# Reading an antibody interface on a DUF3231 family protein

The surface this binder covers is mostly helical: a long stretch of charged and polar side chains interspersed with hydrophobic ones, flanked by another helix and a loop. It belongs to a DUF3231 family protein from Bacillaceae, and the sequence used may be one domain of it. The binder is an antibody Fv with a heavy chain (HC) and a light chain (LC). All structures here are computed, and each mutation's effect is judged from a prediction of the interface, with nothing measured.

Target sequence: MPESPRLSSSEIGILWMTYQQKTMVLMMLEYFIEKADDEEAKKIMTEVQVQIQPYIQKIEELFKAENIAVPIGFTKEDVNKEVPKLYDNGFDIMLLRMLKEISMGMHTLNITMTYRADITMMFRELTQNTQKFYDDCTQYLLEKGLLPRSPYVATQKPVEHVKGTNYLGVQFERKAGTEYS

Starting binder: VH: QVQLVQSGAEVKKPGASVKVSCRASGYKYDIYVISWVRQAPGQGLEWMGWILDISDLTDYSQKLQGRVTMTTDTSTNTVYMELRTLQSDDTAVYYCARRNLLGLTSSEDDAMAVWGQGTTVTVSS VL: DVVMTQSPLSLPVTLGQPASISCRSSQSLDFVLLGTLLNWFQQGPGQSPRRLIYKASIRDSGVPDRFSGSGSGTDFTLKISRVEAEDVGVYYCMQASDFKLTFGGGTKVEIK

Computed backbone of the complex, before any changes:
């Protein structure tokens, strides 16, 4: 009777790390969702919560099925919902976007360390979901004018030729406001 | 206290579609996963899928994939379940039920604490 | 998928006597993060299901204390200490390990 192979050491390692990261994000989201005033932010964060919870449960199933001790991750004891909101709107989505940036790279690399088809599929799904949520966070911050961006490369305005003797039309002034530095 | 109110009974012919509504009342800031469950006459409960009540994020049972669509109207706190290409074995009572996401890690309400009254859908030729 | 198996399928009981319903899952429902994700429901004739027990052993608000849930891992039990006429109906266990739910086949409780 064919059965799934046992988890390799690399697969155990990446599942362990993912469990820690996803439990942390889940607990963080429970606090942020409760404190969120903005409906669009709440929607994004809730969609992330719903998408990641089943993977946490699946990792626990995988470890128990292999008689591997489930690691201690982040739990409800790591969240105090009585703490007042000490941040402006948009910080929650900015932090979530940063965490998705990091996890997007990690999930992709983790695929290269998988051998079982079910584990490979898990990290492919996590990669795709993380890309989607990163884009959602980015779009939200753009719409709110809160996206921290790299500077533009400075470019010069095209020089227009001045005809005649009117020197006032010759532009030697390059104002900082007409270039991005 | 959230209540779920569903649309009324429907009689359909094979090949038709049915769209059942499920309207939630309660505090607007609570966020729920709405699950749809059906029960054929004399049979047990069968999960059909779920939808997040503030978005169109869904997941459907493999048996119904391609025939079911769930949507939400956040302005009326209503979710909809549409089942297309009806067959006689789709005759059932269709229930919506909810899970409060704000209590996922607590002892408060969890999966399927609140159910709608059910919507009877009869498919007959 | 998690398979849920209930027994018995039919349970005739004399009024005032105890009743016991068994539920077995194909895999453990004990989770470190969220607890033991097994719920019990009661469905009276012509009625919607009503949740009785969640997380294997916690009674919902308004559920009489004659109902109790126990068990862990793959084996769970719902007990009614003294069956009353209003307890007639079908009882279902359900696993909630994620948002994809599966139900047991049901146990019909009837008065003899």

Numbering is sequential along each chain rather than following an antibody scheme. Binder residues carry HC or LC; all others belong to the target.

At the start, CDR-H1 and CDR-H2 cover the target from K42 to V50, and CDR-H3 reaches E30, Q49 and V50. CDR-L3 rests on V50 and P54, while CDR-L1 lies mainly along the stretch from Q53 to K64. Each design is built on and compared with the best so far, called the reference, which is initially the starting binder.

## CDR-L1 and CDR-H1

What does LC V32->E do in CDR-L1?

Result: Predicted affinity decreases sharply, and the reference stays. LC V32 sits against target E60 and V70, with a backbone hydrogen bond to E60. The mutant cannot be placed reliably, so its contacts are unknown. A likely cause is that glutamate brings a negative charge beside E60 while removing a hydrophobic partner for V70.

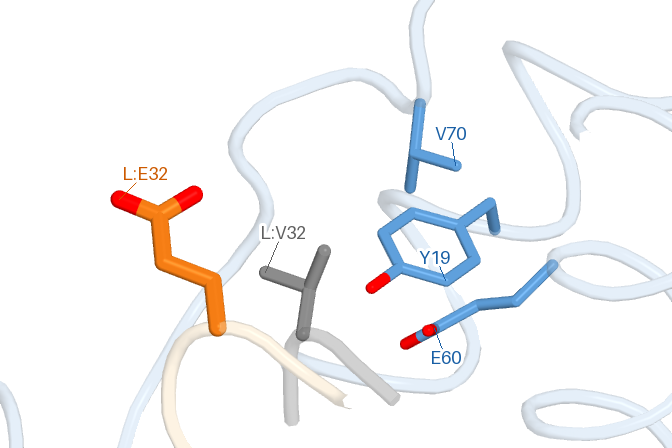
LC V32->E is overlaid on the reference pose near target Y19, E60 and V70, with the old side chain gray, the new one orange and target residues blue. Only one of the repeated predictions is pictured each time, with dashes for its possible hydrogen bonds; the discussion ignores those that don't recur across predictions.

How does LC D30->I, in the same loop, compare?

Result: Predicted binding is essentially unchanged, and the mutation is not kept. Both aspartate and isoleucine hydrogen-bond to target K64 through the backbone. That probably explains why the acidic side chain is dispensable, even with a lysine nearby.

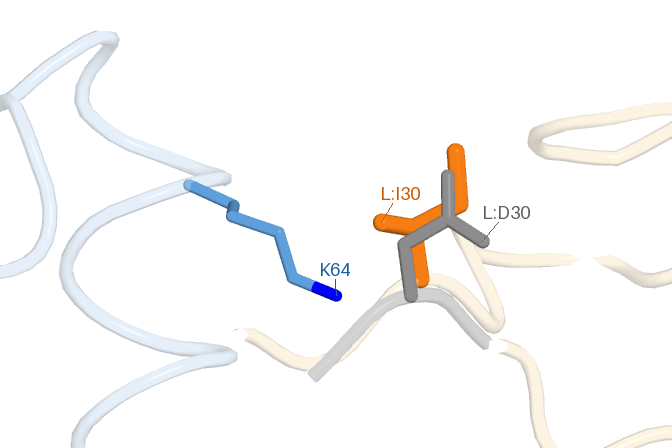
LC D30->I is shown beside target K64.

What follows from HC Y29->E in CDR-H1?

Result: There is a large predicted loss, and the reference stands. HC Y29 has no steady contact with the target and the mutant has no dependable pose, so contacts do not explain this. The aromatic ring may support the loop's shape in a way that glutamate cannot.

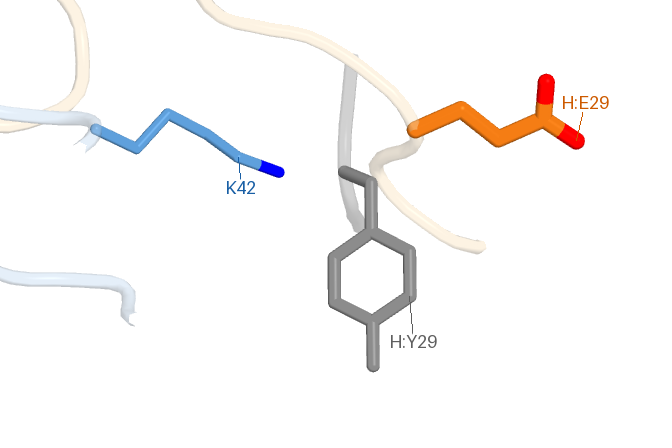
HC Y29->E is overlaid on the reference pose near target K42.

## CDR-H2 and the light-chain loops

What happens when HC S55->A in CDR-H2 is paired with LC D98->E in CDR-L3?

Result: The modelled interaction gets weaker, so neither mutation is retained. HC S55 touches target K43 and hydrogen-bonds to E47; alanine touches both but has no hydroxyl for the bond. LC D98 rests on P54, whereas the longer glutamate finds no steady partner. Elsewhere, HC L102 gains Q53, LC L34 loses it, and HC T105 stops packing against E30. Either mutation could be responsible.

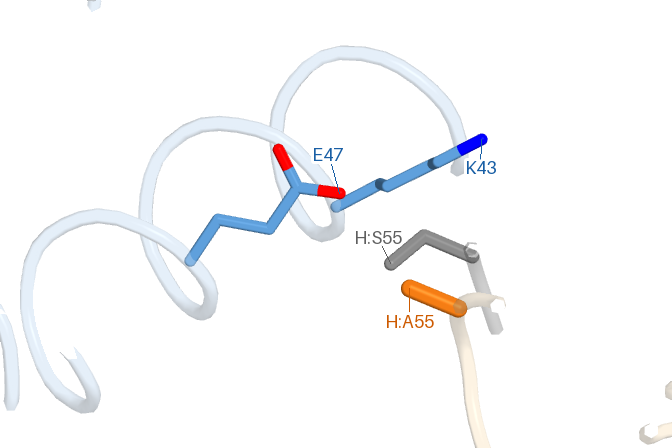
HC S55->A is shown with target K43 and E47.

And if HC W50->S in CDR-H2 comes with LC V32->Y?

Result: Predicted binding is greatly reduced, leaving the reference in place. No trustworthy pose emerges. Serine is probably too small to replace tryptophan against target V50, and tyrosine may crowd the space that LC V32 occupies by E60 and V70. Their effects cannot be separated here.

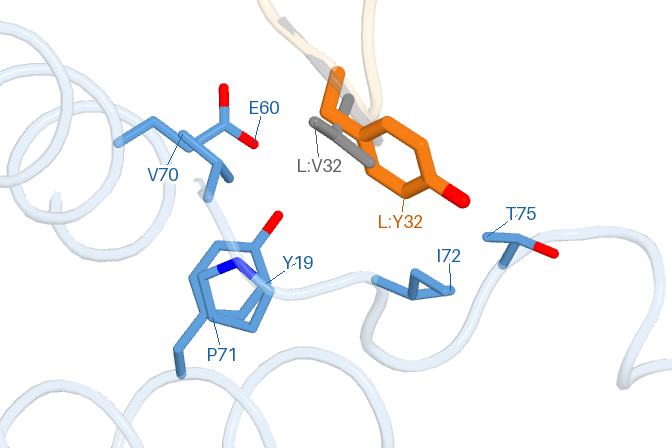
LC V32->Y is shown with target Y19, E60, V70, P71, I72 and T75.

## CDR-H3 and its surroundings

What is the effect of HC L104->S in CDR-H3?

Result: Predicted affinity increases, and this design becomes the reference. The leucine lies against target Q49, while the serine only grazes K76. HC L102 picks up Q53, and HC T105 no longer packs against E30. A small polar residue may suit these polar surroundings better than leucine, or let the loop settle differently, but the contacts alone give no clear reason.

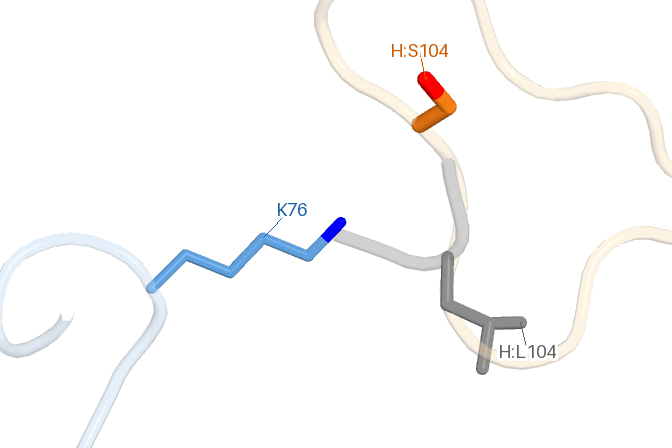
HC L104->S is shown near target K76, with the previous binder overlaid on the new pose.

How does HC L52->M fare in neighbouring CDR-H2?

Result: Predicted binding is reduced, and leucine stays. Methionine keeps the leucine's contacts with target T46 and E47 and also reaches V50. However, HC I54 loses T46, HC S55 loses K43 and HC L102 loses Q53. The longer, more flexible side chain may unsettle its neighbours, so an added contact need not improve the fit.

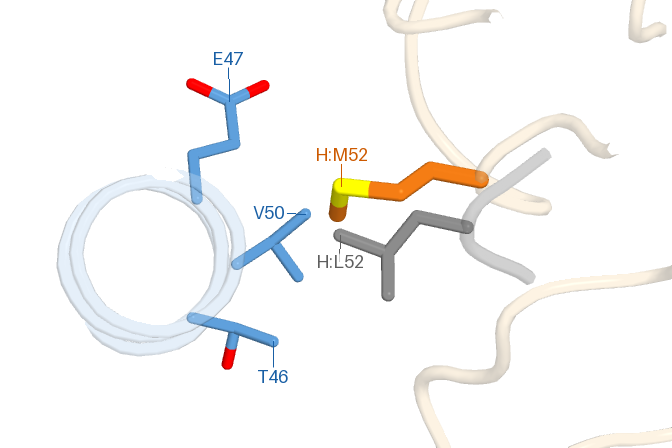
HC L52->M is shown with target T46, E47 and V50.

What comes of combining HC L101->V in CDR-H3 with LC S97->I in CDR-L3?

Result: The pair gives a predicted gain, and both mutations enter the reference. HC L101 contacts target V50; valine keeps that contact, adds T46 and forms a backbone hydrogen bond to Q53. LC S97 only brushes Q57 and E61, whereas isoleucine makes a backbone hydrogen bond to Q57. Meanwhile, HC I54 loses T46 and HC L102 loses Q53.

Both new side chains branch close to the backbone, which restricts its shape and may help present it to the two glutamines. Neither mutation is tested alone, so the credit belongs to the pair.

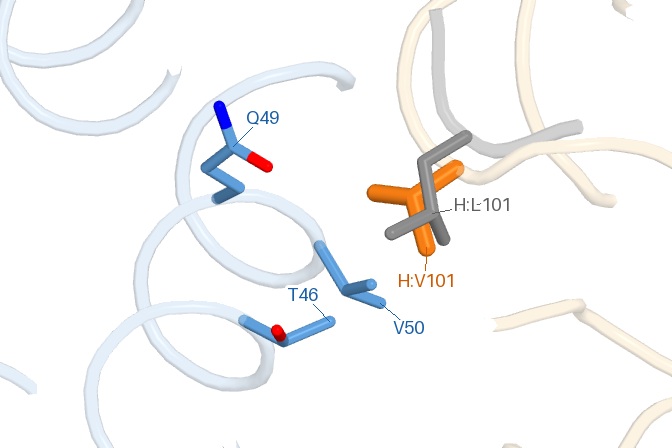
HC L101->V is shown with target T46, Q49 and V50.

What does HC R99->N do at the base of CDR-H3?

Result: Predicted affinity decreases, so arginine remains. Neither residue holds a steady contact with the target, yet the backbone hydrogen bond from LC I97 to Q57 disappears. The effect seems indirect, perhaps because arginine helps position the adjacent loops.

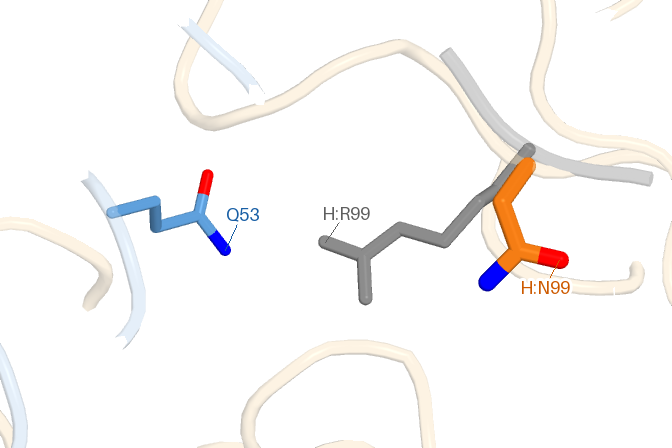
HC R99->N is shown near target Q53.

How does the binder respond to HC T105->I in CDR-H3 together with LC V32->E?

Result: The modelled interaction gets much weaker, and both mutations are dropped. HC T105 has no steady target contact in this reference, while LC V32 still meets E60 and V70. The double mutant has no reliable pose. Since LC V32->E alone causes a large predicted loss in the starting binder, it could account for this one, leaving the effect of HC T105->I unknown.

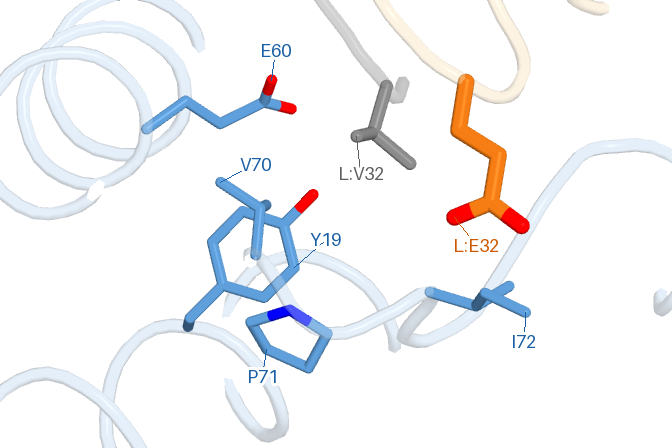
LC V32->E is overlaid on the reference pose near target Y19, E60, V70, P71 and I72.

What about LC D98->G in CDR-L3?

Result: Predicted binding holds about level, and the reference is unaltered. Glycine gives up the aspartate's contact with target P54 and makes a backbone hydrogen bond to Q57. LC I97 loses its own bond to Q57, LC L34 loses contact with that residue, and HC V101 loses T46. The more flexible loop appears to rearrange its contacts at little net cost.

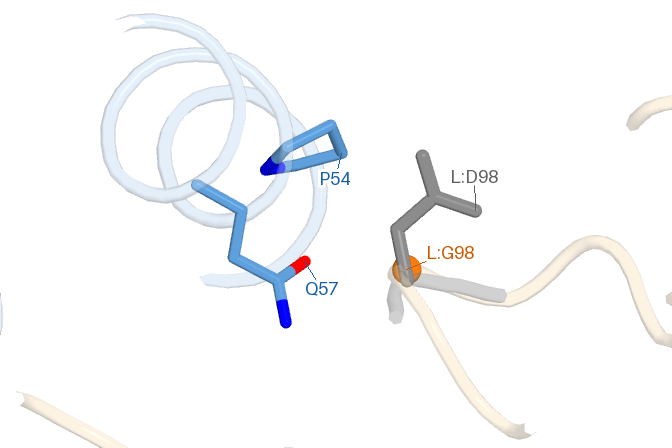
LC D98->G is shown with target P54 and Q57.

## Along the helix from K43 to E61

What happens with HC I54->W and HC S55->Y side by side in CDR-H2?

Result: Predicted affinity falls steeply, and neither is carried forward. Tryptophan keeps the isoleucine's contact with target K43 and extends to E39. Tyrosine touches K43 and E47 but lacks the serine's hydrogen bond to E47. HC L52 gains V50 and LC V32 gains I72, while HC L57 loses V50 and LC F99 loses Q53.

Two bulky rings may shift the binder along the helix. Both designs that replace HC S55 lose its hydrogen bond and show predicted losses, although each carries a second mutation.

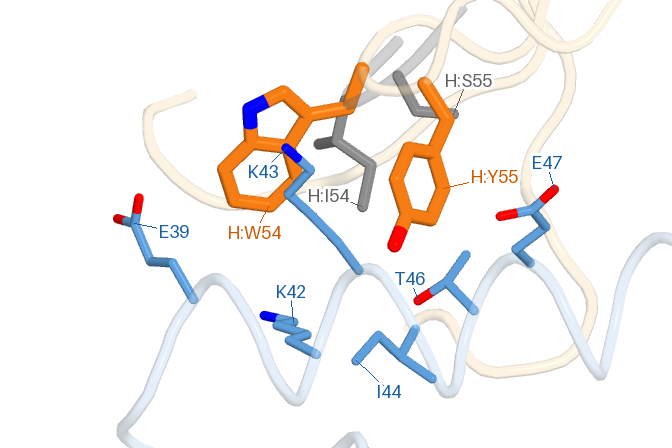
HC I54->W and HC S55->Y are shown with target E39, K42, K43, I44, T46 and E47.

How does HC W50->Y compare with the reference?

Result: The modelled interaction is about as strong, and tryptophan is retained. Tyrosine lies against target V50 just as tryptophan does, suggesting that either aromatic ring can cover this small hydrophobic side chain.

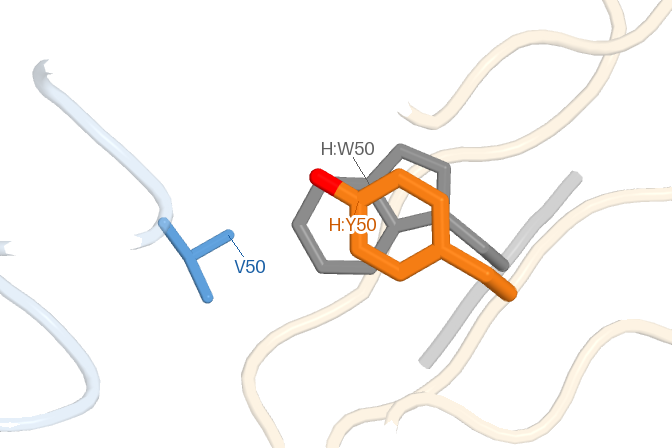
HC W50->Y is shown against target V50.

What does LC F99->D do in CDR-L3?

Result: A large predicted loss follows, so phenylalanine stays. Its ring spans target V50, Q53 and P54, and aspartate holds none of them steadily. CDR-H3 also shifts: HC L102 trades L26 and E30 for Q53, and HC T105 contacts E30, including through a backbone hydrogen bond. These additions do not compensate. A short, charged side chain is probably a poor cover for the nonpolar surfaces of valine and proline.

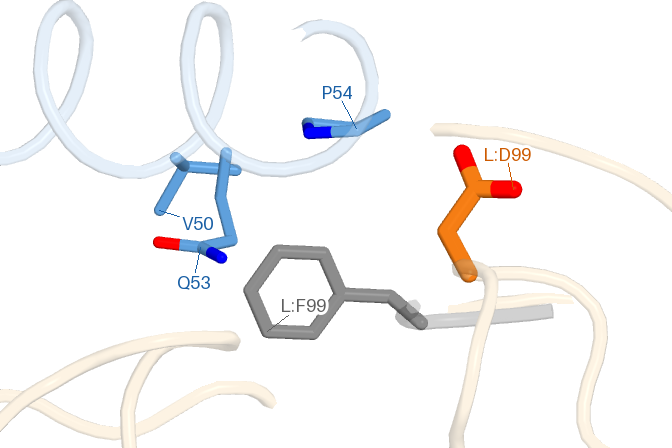
LC F99->D is shown with target V50, Q53 and P54.

What is the outcome of HC I54->V in CDR-H2 plus LC F31->Y in CDR-L1?

Result: Predicted affinity hardly moves, and the pair is not adopted. Valine preserves the contact with target K43. Tyrosine, like phenylalanine, lies across Q57, E60 and E61, and it adds a hydrogen bond to E61. LC L33 also gains T75. The new bond may merely replace one to water, or the two mutations may offset each other.

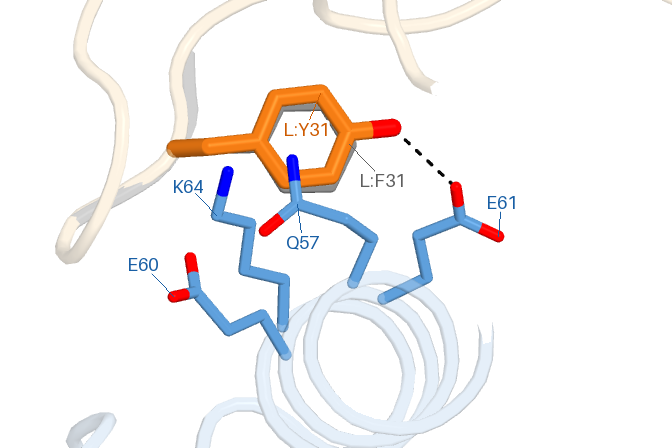
LC F31->Y is shown with target Q57, E60, E61 and K64.

How does HC L57->V fare in CDR-H2?

Result: Predicted binding is much the same, and the reference keeps leucine. The shorter valine still touches target E47 but no longer reaches V50. That contact seems expendable, perhaps because several other binder residues surround V50.

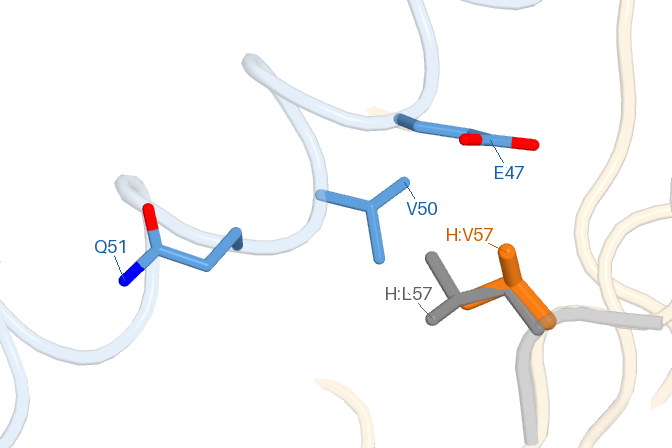
HC L57->V is shown with target E47, V50 and Q51.

And what of HC L52->A in the same loop?

Result: Predicted affinity decreases greatly, and the mutation is discarded. Leucine rests on target T46 and E47, while alanine makes no steady contact. The hydrogen bonds from HC S55 to E47 and from LC I97 to Q57 vanish, as does the contact of LC F99 with Q53. Taken with the methionine design, this suggests that leucine's size and shape help seat the whole binder.

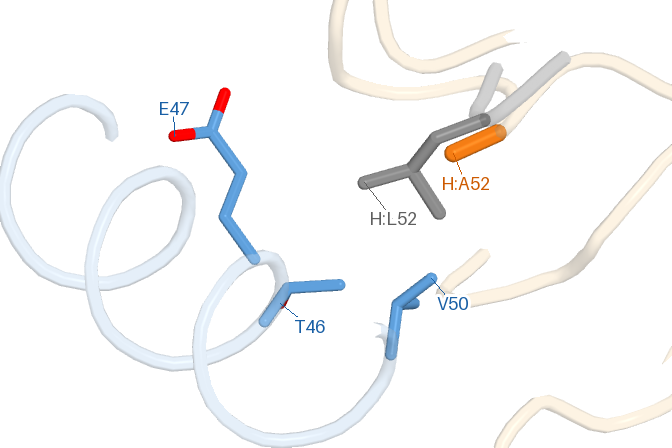
HC L52->A is shown with target T46, E47 and V50.

## The whole interface

The best design overall carries HC L104->S, HC L101->V and LC S97->I. Its predicted binding is greatly improved over the starting binder, and its interface is modelled with confidence.

Final binder: VH: QVQLVQSGAEVKKPGASVKVSCRASGYKYDIYVISWVRQAPGQGLEWMGWILDISDLTDYSQKLQGRVTMTTDTSTNTVYMELRTLQSDDTAVYYCARRNVLGSTSSEDDAMAVWGQGTTVTVSS VL: DVVMTQSPLSLPVTLGQPASISCRSSQSLDFVLLGTLLNWFQQGPGQSPRRLIYKASIRDSGVPDRFSGSGSGTDFTLKISRVEAEDVGVYYCMQAIDFKLTFGGGTKVEIK

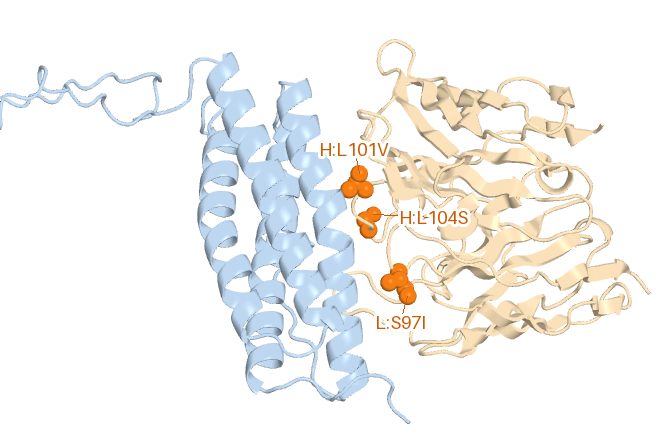
The final complex is shown with the target pale blue, the binder pale orange and the side chains that differ from the start as orange spheres.

## What this target wants

The predictions favor hydrophobic cover along the helix from T46 to P54. That means leucine at HC 52 against T46 and E47, tryptophan or tyrosine at HC 50 against V50, and phenylalanine at LC 99 across V50, Q53 and P54. Further along, they favor keeping valine at LC 32 by E60 and V70, with an aromatic ring at LC 31 over Q57, E60 and E61.

The target's polar groups are often met by the binder's backbone: CDR-L1 bonds to E60 and K64, and the jointly favored HC V101 and LC I97 bond to Q53 and Q57. Serine is preferred to leucine at HC 104. Serine at HC 55 also looks worth keeping for its bond to E47, though it is never tested alone. There is some latitude at LC 30, LC 98 and HC 57.

The predictions argue against acidic residues at LC 32 or LC 99, alanine or methionine at HC 52, and a pair of bulky rings at HC 54 and HC 55. They also favor preserving HC Y29 and HC R99, which appear to matter without steadily touching the target.